The target was a bacterial rubredoxin-like domain-containing protein, possibly just one domain of it. Its site combined a short strand, several loops and a helical glutamate, presenting both aromatic and acidic side chains.

Target sequence: MDNKFRCKVCGYNYGDYVWGEDGKTPSFEICPCCGTTFGHEDVTIEGIQKKRRDWISGGGKWFVEKERPSNWTMEKQLNEAGIEI

Starting nanobody (VHH): QVQLVESGGGLVQPGGSLRLSCAASGSISSDSIMGWYRQAPGKQRELVAHIISDGFTAYADSVKGRFTISRDNAKNTVYLQMNSLKPEDTAVYYCNERPRLVTLEQRRNREEYQSWGQGTQVTVSS

The two are predicted to dock like this:
Amino acid sequence: MDNKFRCKVCGYNYGDYVWGEDGKTPSFEICPCCGTTFGHEDVTIEGIQKKRRDWISGGGKWFVEKERPSNWTMEKQLNEAGIEI
Amino acid sequence: QVQLVESGGGLVQPGGSLRLSCAASGSISSDSIMGWYRQAPGKQRELVAHIISDGFTAYADSVKGRFTISRDNAKNTVYLQMNSLKPEDTAVYYCNERPRLVTLEQRRNREEYQSWGQGTQVTVSS
Repeated sequence: MDNKFRCKVCGYNYGDYVWGEDGKTPSFEICPCCGTTFGHEDVTIEGIQKKRRDWISGGGKWFVEKERPSNWTMEKQLNEAGIEI
Repeated sequence: QVQLVESGGGLVQPGGSLRLSCAASGSISSDSIMGWYRQAPGKQRELVAHIISDGFTAYADSVKGRFTISRDNAKNTVYLQMNSLKPEDTAVYYCNERPRLVTLEQRRNREEYQSWGQGTQVTVSS
């Protein structure tokens, strides 16, 4: 359930379906954390992994910095999302 | 300010085809999402298909393989080609335009950032 609200790349909890309730219909919204367009960079496992590597290499910077929560860390977010580095 | 004008609805027999058009006027963001939603009597409005300016498309599962969305960026117009129509496709079809919303505040107020057409009736009946 909660995985349908999370960005596949960085694990950010978007708070609404990123790929629809069916998991198959991308919203085309943008993750404020890693900048992924749901339905573009995250269509294939290879695309997800590439975008994630680039985001991590860049230091896990937020696409919309003012949306970054206090006490946020990349490690905590990835762990909460079940994403293994 | 964006104004959306739909056309192309009507009455058609099962197995038939219709092509809906939605012309947008006014200023549109180059990265906006445009699409078609539908609402059948007694049901919630649901996404049918949407498209971004790059040409990427997405479809509700119920219409995949039968409906095709396309976009003419020069005319700010989106089209919905509906083939192999079924009675369950009967609904009012609404065109929608919205910017991508990046902040939580914007997402909580998303209805203020999008535009809707008046709707066009599609009726599929034998």

All structures and effects described here were computed and judged at the predicted interface; none was measured. Numbering runs sequentially along each chain, without an antibody scheme, and residues are the binder's unless assigned to the target.

In the starting design, Ile33 of CDR1 and His50, Ile52, Phe56 and Ala58 of CDR2 surrounded the target's Phe28, while CDR3 reached target residues including Tyr14, Glu29 and Glu67. Each variant was built on and compared with the reference, the best design so far.

The first variant paired Ala58Val with Tyr59Asp in CDR2, and predicted binding was greatly reduced. Ala58 had nestled against the target's Pro26 and Phe28, whereas valine only grazed the surface and Asp59 made no lasting contact. The binder shifted, and His50 lost its hydrogen bond to the backbone of target Pro26. Crowding at position 58 may have contributed.

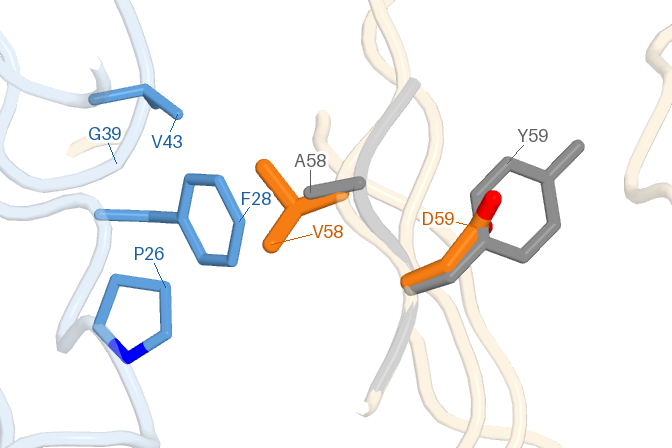
Ala58Val and Tyr59Asp near target Pro26, Phe28, Gly39 and Val43, with the old binder overlaid on the new pose (old side chains gray, new orange, target blue). In every panel, a dashed line is a polar contact in that particular model; a bond that most other predictions lack is treated as absent in the text.

Ile52Lys in CDR2 with Leu101Arg in CDR3 gave a large predicted loss. Position 52 traded nonpolar contact with target Phe28 for a hydrogen bond to target Thr37, and Arg101 reached the target's Phe63 and Val64. The binder moved and Ile33 also left the target's Phe28, so the new contacts apparently failed to replace the old.

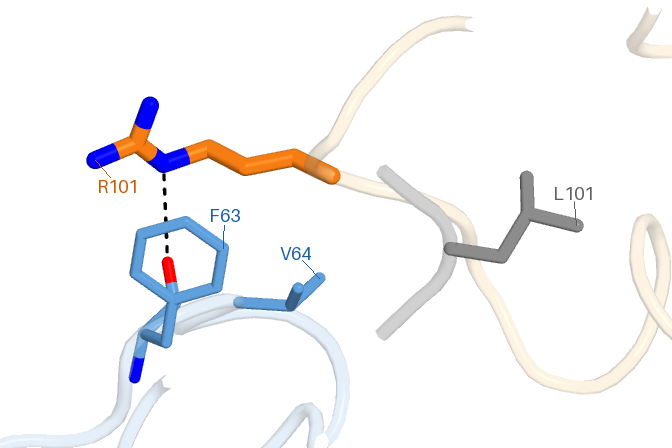
Leu101Arg beside target Phe63 and Val64, with the old binder overlaid on the new pose.

With Thr103Tyr and Arg107Val in CDR3, predicted binding was essentially unchanged. Valine stayed against target Tyr14 but lacked arginine's hydrogen bonds. Tyr103 added contact with target Val64, and Arg110 formed a salt bridge to target Asp16, which may have compensated.

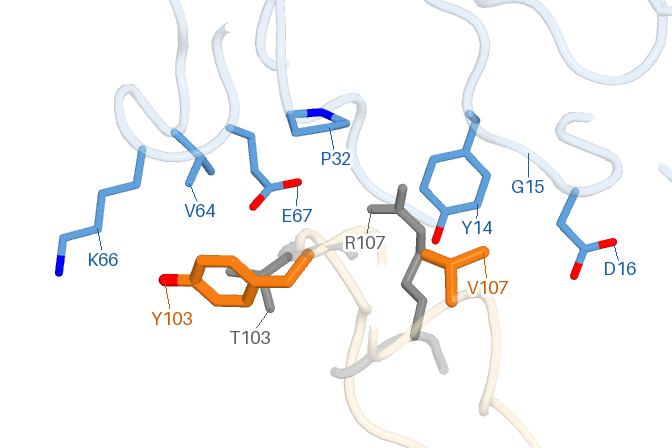
Thr103Tyr and Arg107Val with target Tyr14, Asp16, Val64 and Glu67.

When CDR3 received Arg98Gly and Arg107Leu, predicted affinity decreased. Arg98 had bonded to the backbone of target Ser27 and paired with target Glu29; glycine did neither. Leu107 kept only the packing against target Tyr14. Since valine had behaved similarly at 107 without a net cost, removing Arg98 was the likelier cause.

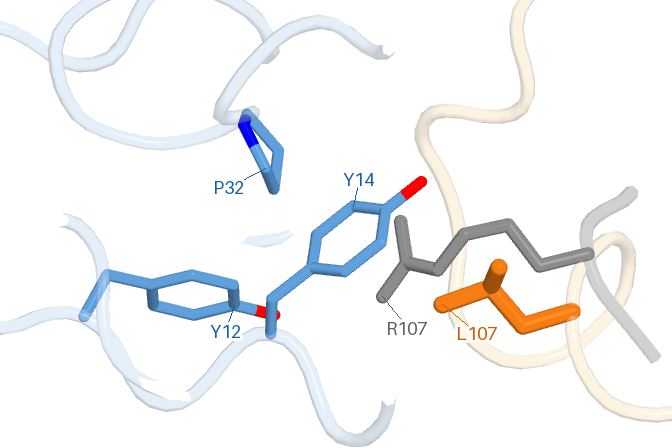
Arg107Leu among target Tyr12, Tyr14 and Pro32.

The single CDR3 swap Leu101Ile left predicted affinity about the same. Leucine's backbone had bonded to target Glu29; isoleucine lay against that residue and made a main-chain hydrogen bond with target Ile30. Val102 gained nonpolar contacts, perhaps offset as Thr103 left target Glu67 and Arg107 lost its bond to target Tyr12. The swap was not kept.

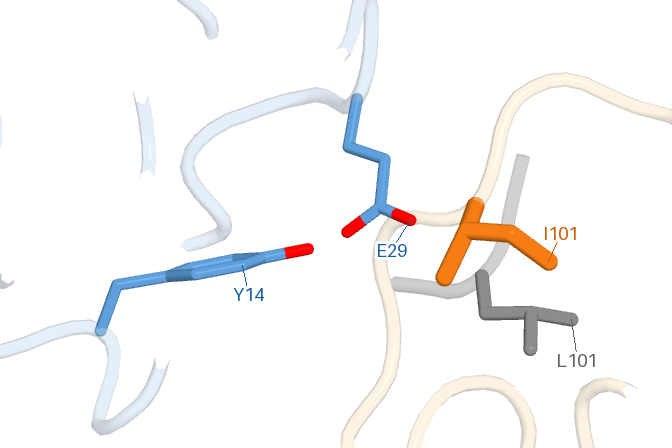
Leu101Ile beside target Tyr14 and Glu29.

Ile33Leu in CDR1 made the nanobody less likely to bind, by the model. Both isomers touched target Phe28, but Arg98 lost its bond to the backbone of target Ser27, even as Arg110 reached target Asp16. The position of the side chain's branch may therefore have mattered.

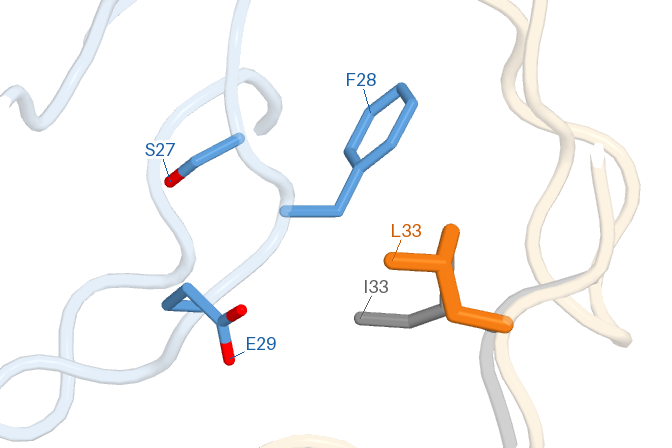
Ile33Leu against target Ser27, Phe28 and Glu29.

Leu101Ile returned alongside Leu104Lys, and predicted binding was improved. Ile101 again bonded to the backbone of target Ile30, and Val102 settled against the target's Ile30, Pro32 and Phe63, this time without the losses at Thr103 and Arg107. Lys104 kept leucine's backbone bond to target Glu67. Because Leu101Ile alone had been neutral, lysine or the pairing made the difference, possibly through positive charge near that glutamate. This variant became the reference.

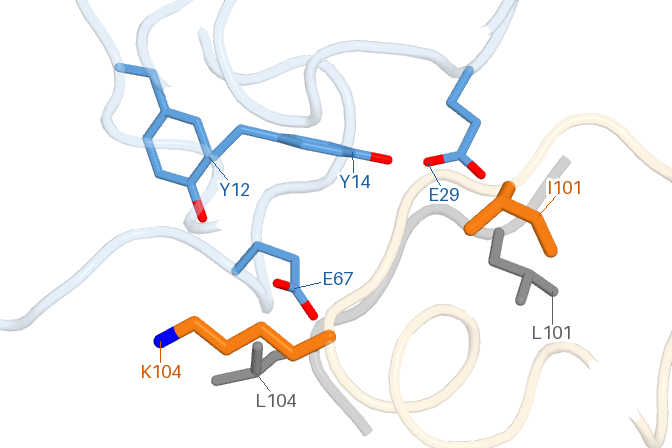
Leu101Ile and Leu104Lys with target Tyr12, Tyr14, Glu29 and Glu67.

After Ile51Leu in CDR2, predicted affinity was lower. Either residue merely brushed target Phe28, and Thr103 lost contact with target Glu67. The local contacts did not explain the result.

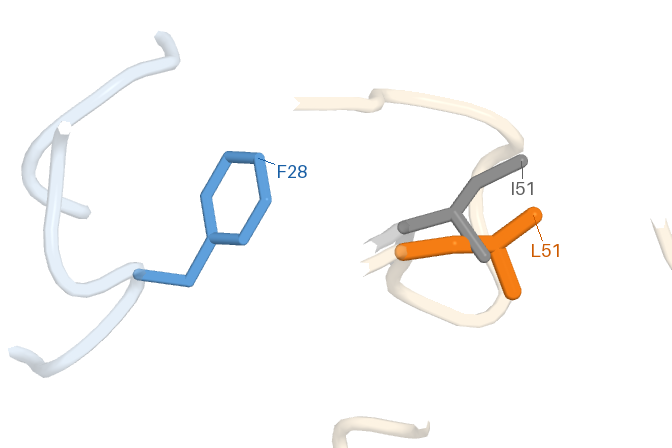
Ile51Leu near target Phe28.

Ala58Ile produced a large predicted loss. Isoleucine retained contact with the target's Phe28 but not its Pro26, and His50 lost its hold on the target's Pro26 and Ser27. Together with the earlier valine variant, this suggested that position 58 had little room for a branched side chain.

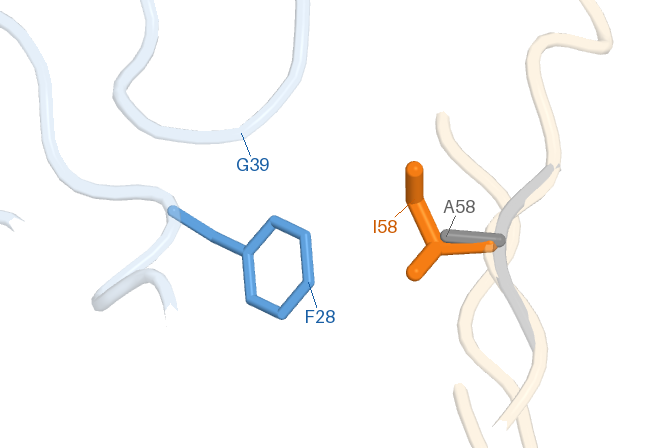
Ala58Ile near target Phe28 and Gly39, with the old binder overlaid on the new pose.

Combining Ile101Asn with Arg107Phe sharply reduced predicted binding. Asparagine hydrogen-bonded to target Glu29 but gave up the main-chain link to target Ile30. Phenylalanine rested on target Tyr14 and Asp16, with no side-chain donor to replace arginine's bonds. The binder shifted, and the salt bridge from Arg110 to target Glu29 broke.

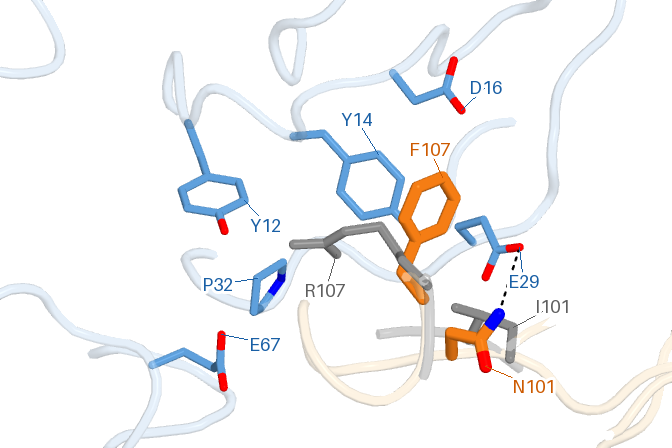
Ile101Asn and Arg107Phe with target Tyr14, Asp16 and Glu29.

With Ile33Trp and Lys104Gln, predicted affinity was much lower. Tryptophan still touched target Phe28, and glutamine kept the backbone bond to target Glu67, although Thr103 slipped off that glutamate. These small contact changes hardly explained the drop; added bulk or lost charge may have mattered.

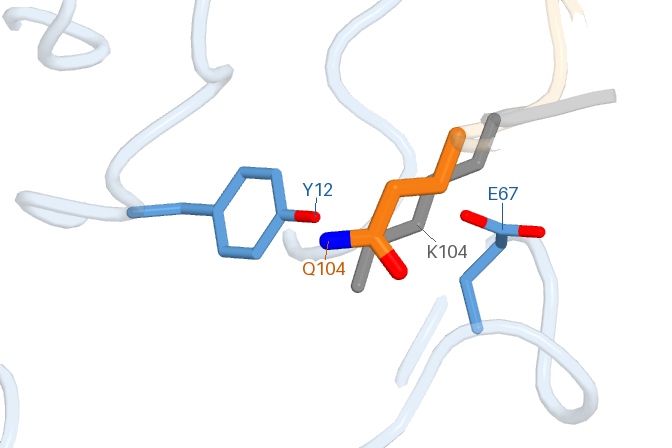
Lys104Gln near target Tyr12 and Glu67.

The CDR2 pair Ile52Leu and Phe56Gln reduced predicted binding. Both positions lost contact with target Phe28, and His50 came away from the target's Pro26 and Ser27. Glutamine's new hydrogen bond to target His40 seemed a poor exchange for covering an aromatic ring.

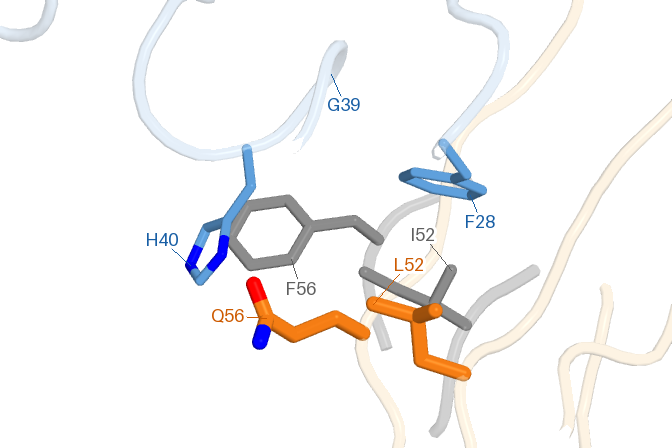
Ile52Leu and Phe56Gln with target Phe28, Gly39 and His40.

A variant carrying Arg100Ile and Val102Thr in CDR3 was less likely to bind, by the model. Arginine's hydrogen bonds to the target's Phe28 backbone and Thr37 disappeared, and Ile100 lay against target Phe63 and Val64. The more polar Thr102 kept only target Pro32 among valine's nonpolar partners. The binder docked differently, making either swap hard to judge.

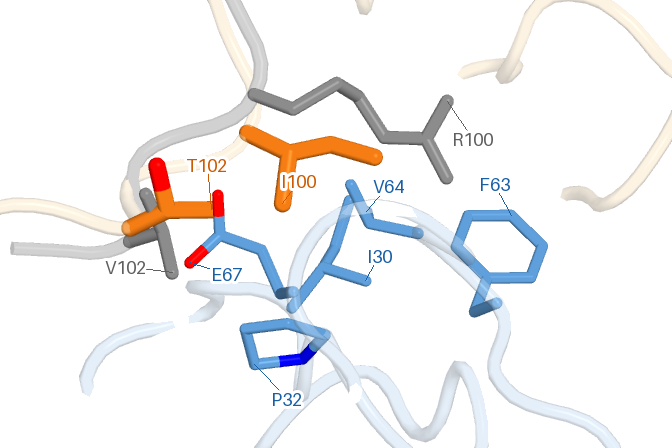
Arg100Ile and Val102Thr with target Ile30, Pro32, Phe63 and Val64, the old binder overlaid on the new pose.

Ile33Val with Lys104Tyr left predicted binding roughly unchanged. Valine, branched like isoleucine, stayed on target Phe28, and tyrosine preserved the backbone bond to target Glu67. A new salt bridge from Arg107 to that glutamate may have balanced losses at Arg98, Val102 and Thr103. The reference stood.

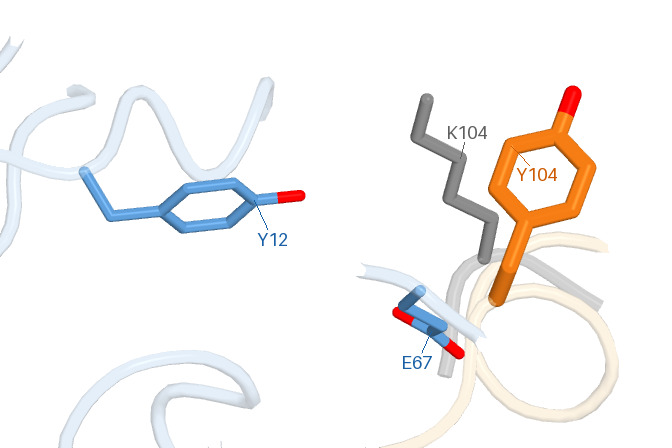
Lys104Tyr near target Tyr12 and Glu67.

Phe56Trp in CDR2 and Arg110Ala in CDR3 decreased predicted affinity steeply. Tryptophan preserved contact with target Phe28 and His40, but alanine could not form arginine's salt bridges to target Asp16 and Glu29. Ile101 also lost its link to target Ile30. The missing charge was a plausible cause, though it was not tested alone.

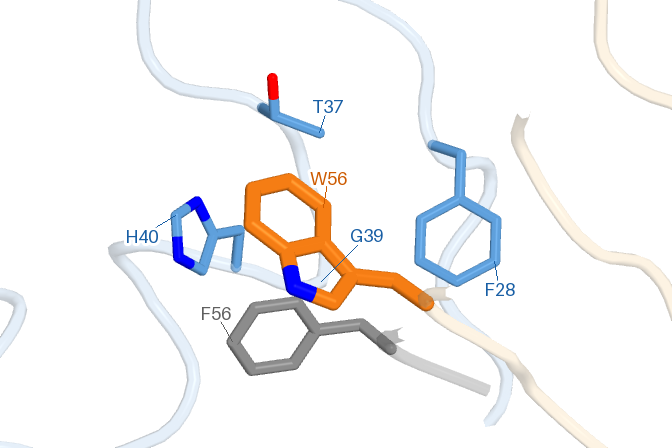
Phe56Trp among target Phe28, Thr37, Gly39 and His40.

Ser32Asn in CDR1 and Arg100Asn in CDR3 brought a predicted gain. Position 32 had no stable target contact before or after. Asn100 stayed against target Ile30 without arginine's hydrogen bonds, while Arg98 lost its salt bridge to target Glu29 and Thr103 left target Glu67. The contacts thus did not account for the gain. Both swaps entered the reference.

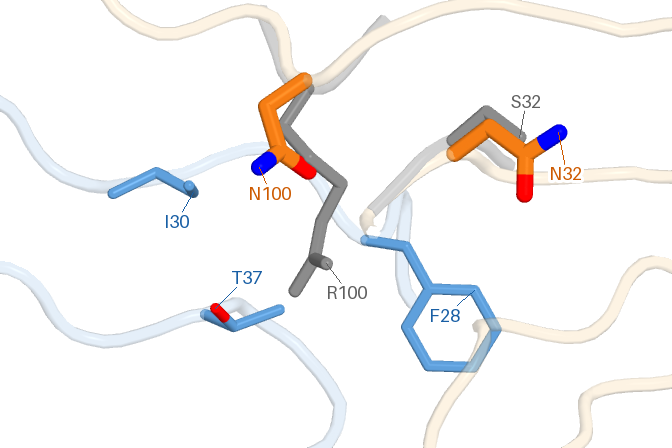
Ser32Asn and Arg100Asn with target Phe28, Ile30 and Thr37.

With Phe56Arg and Ile101Pro, the nanobody was far less likely to bind, by the model. Arg56 bonded to target His40 but abandoned target Phe28. Proline, which restricts the backbone and lacks an amide hydrogen, lost the link to target Ile30, and Val102 left the target's Ile30, Pro32 and Phe63. Either disruption could have been costly.

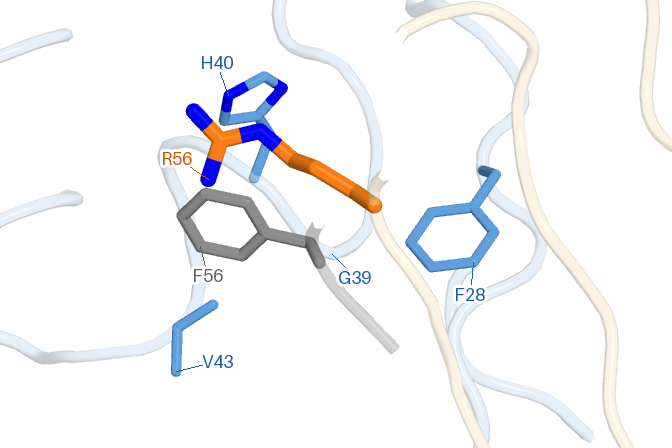
Phe56Arg near target Phe28, Gly39, His40 and Val43.

Pro99Leu in CDR3 increased predicted affinity. Neither residue held a lasting target contact, so the effect was probably indirect, perhaps from freeing the loop's backbone. Arg98 gained a hydrogen bond to the backbone of target Phe28, Arg107 gained one to target Tyr14, and Thr103 replaced Lys104 in packing against target Glu67. The swap was carried forward.

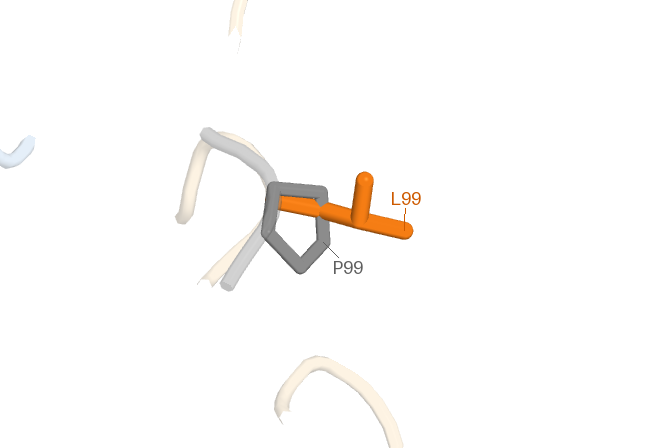
Pro99Leu, with no target residue close enough to draw.

Ile52Ala with Arg110Pro gave a severe predicted loss. Ile52 had touched target Phe28 and His40, and Arg110 had paired with target Asp16 and Glu29. The variant could not be placed reliably on the target, so its contacts could not be interpreted.

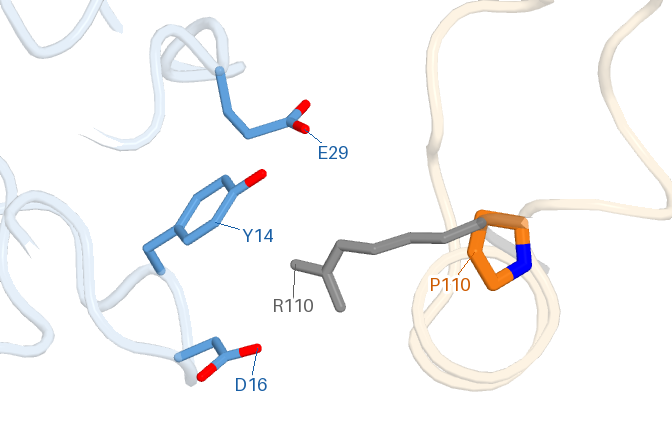
Arg110Pro with target Tyr14, Asp16 and Glu29.

The best design carried Ser32Asn, Pro99Leu, Arg100Asn, Leu101Ile and Leu104Lys. Its predicted affinity was far higher than that of the start, and its interface was modelled with confidence.

Final sequence: QVQLVESGGGLVQPGGSLRLSCAASGSISSDNIMGWYRQAPGKQRELVAHIISDGFTAYADSVKGRFTISRDNAKNTVYLQMNSLKPEDTAVYYCNERLNIVTKEQRRNREEYQSWGQGTQVTVSS

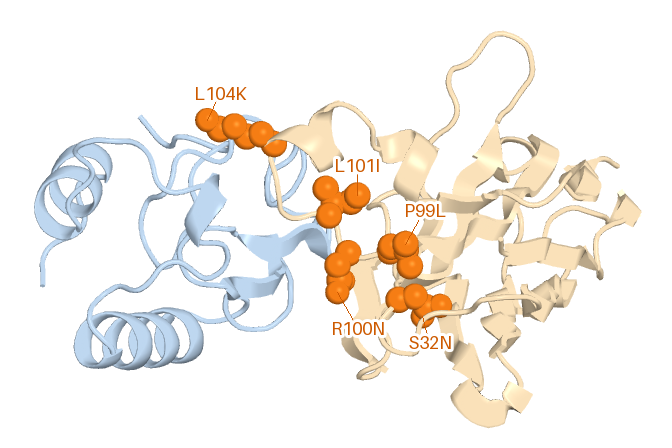
The final complex, with the target pale blue, the binder pale orange and the changed side chains as orange spheres.

Overall, the predictions favored a close, largely nonpolar fit around the target's Phe28: isoleucine or possibly valine at 33, isoleucine at 52, phenylalanine at 56 and a small alanine at 58, with His50 bonding to the target backbone and Ile51 left in place. In CDR3 they favored Ile101 along the target's strand, paired with Lys104 near its Glu67, and Val102 on its nonpolar patch. Arg98 and Arg107 supplied hydrogen bonds, although Arg107 was replaceable in one pairing, and Arg110 met the target's Asp16 and Glu29. Leucine at 99 helped without direct contact, and the asparagines at 32 and 100 helped as a pair. The changes to avoid, several seen only in combination, were extra bulk at 33 or 58, polar residues at 52 or 56, asparagine or proline at 101, and removal of Arg98 or Arg110.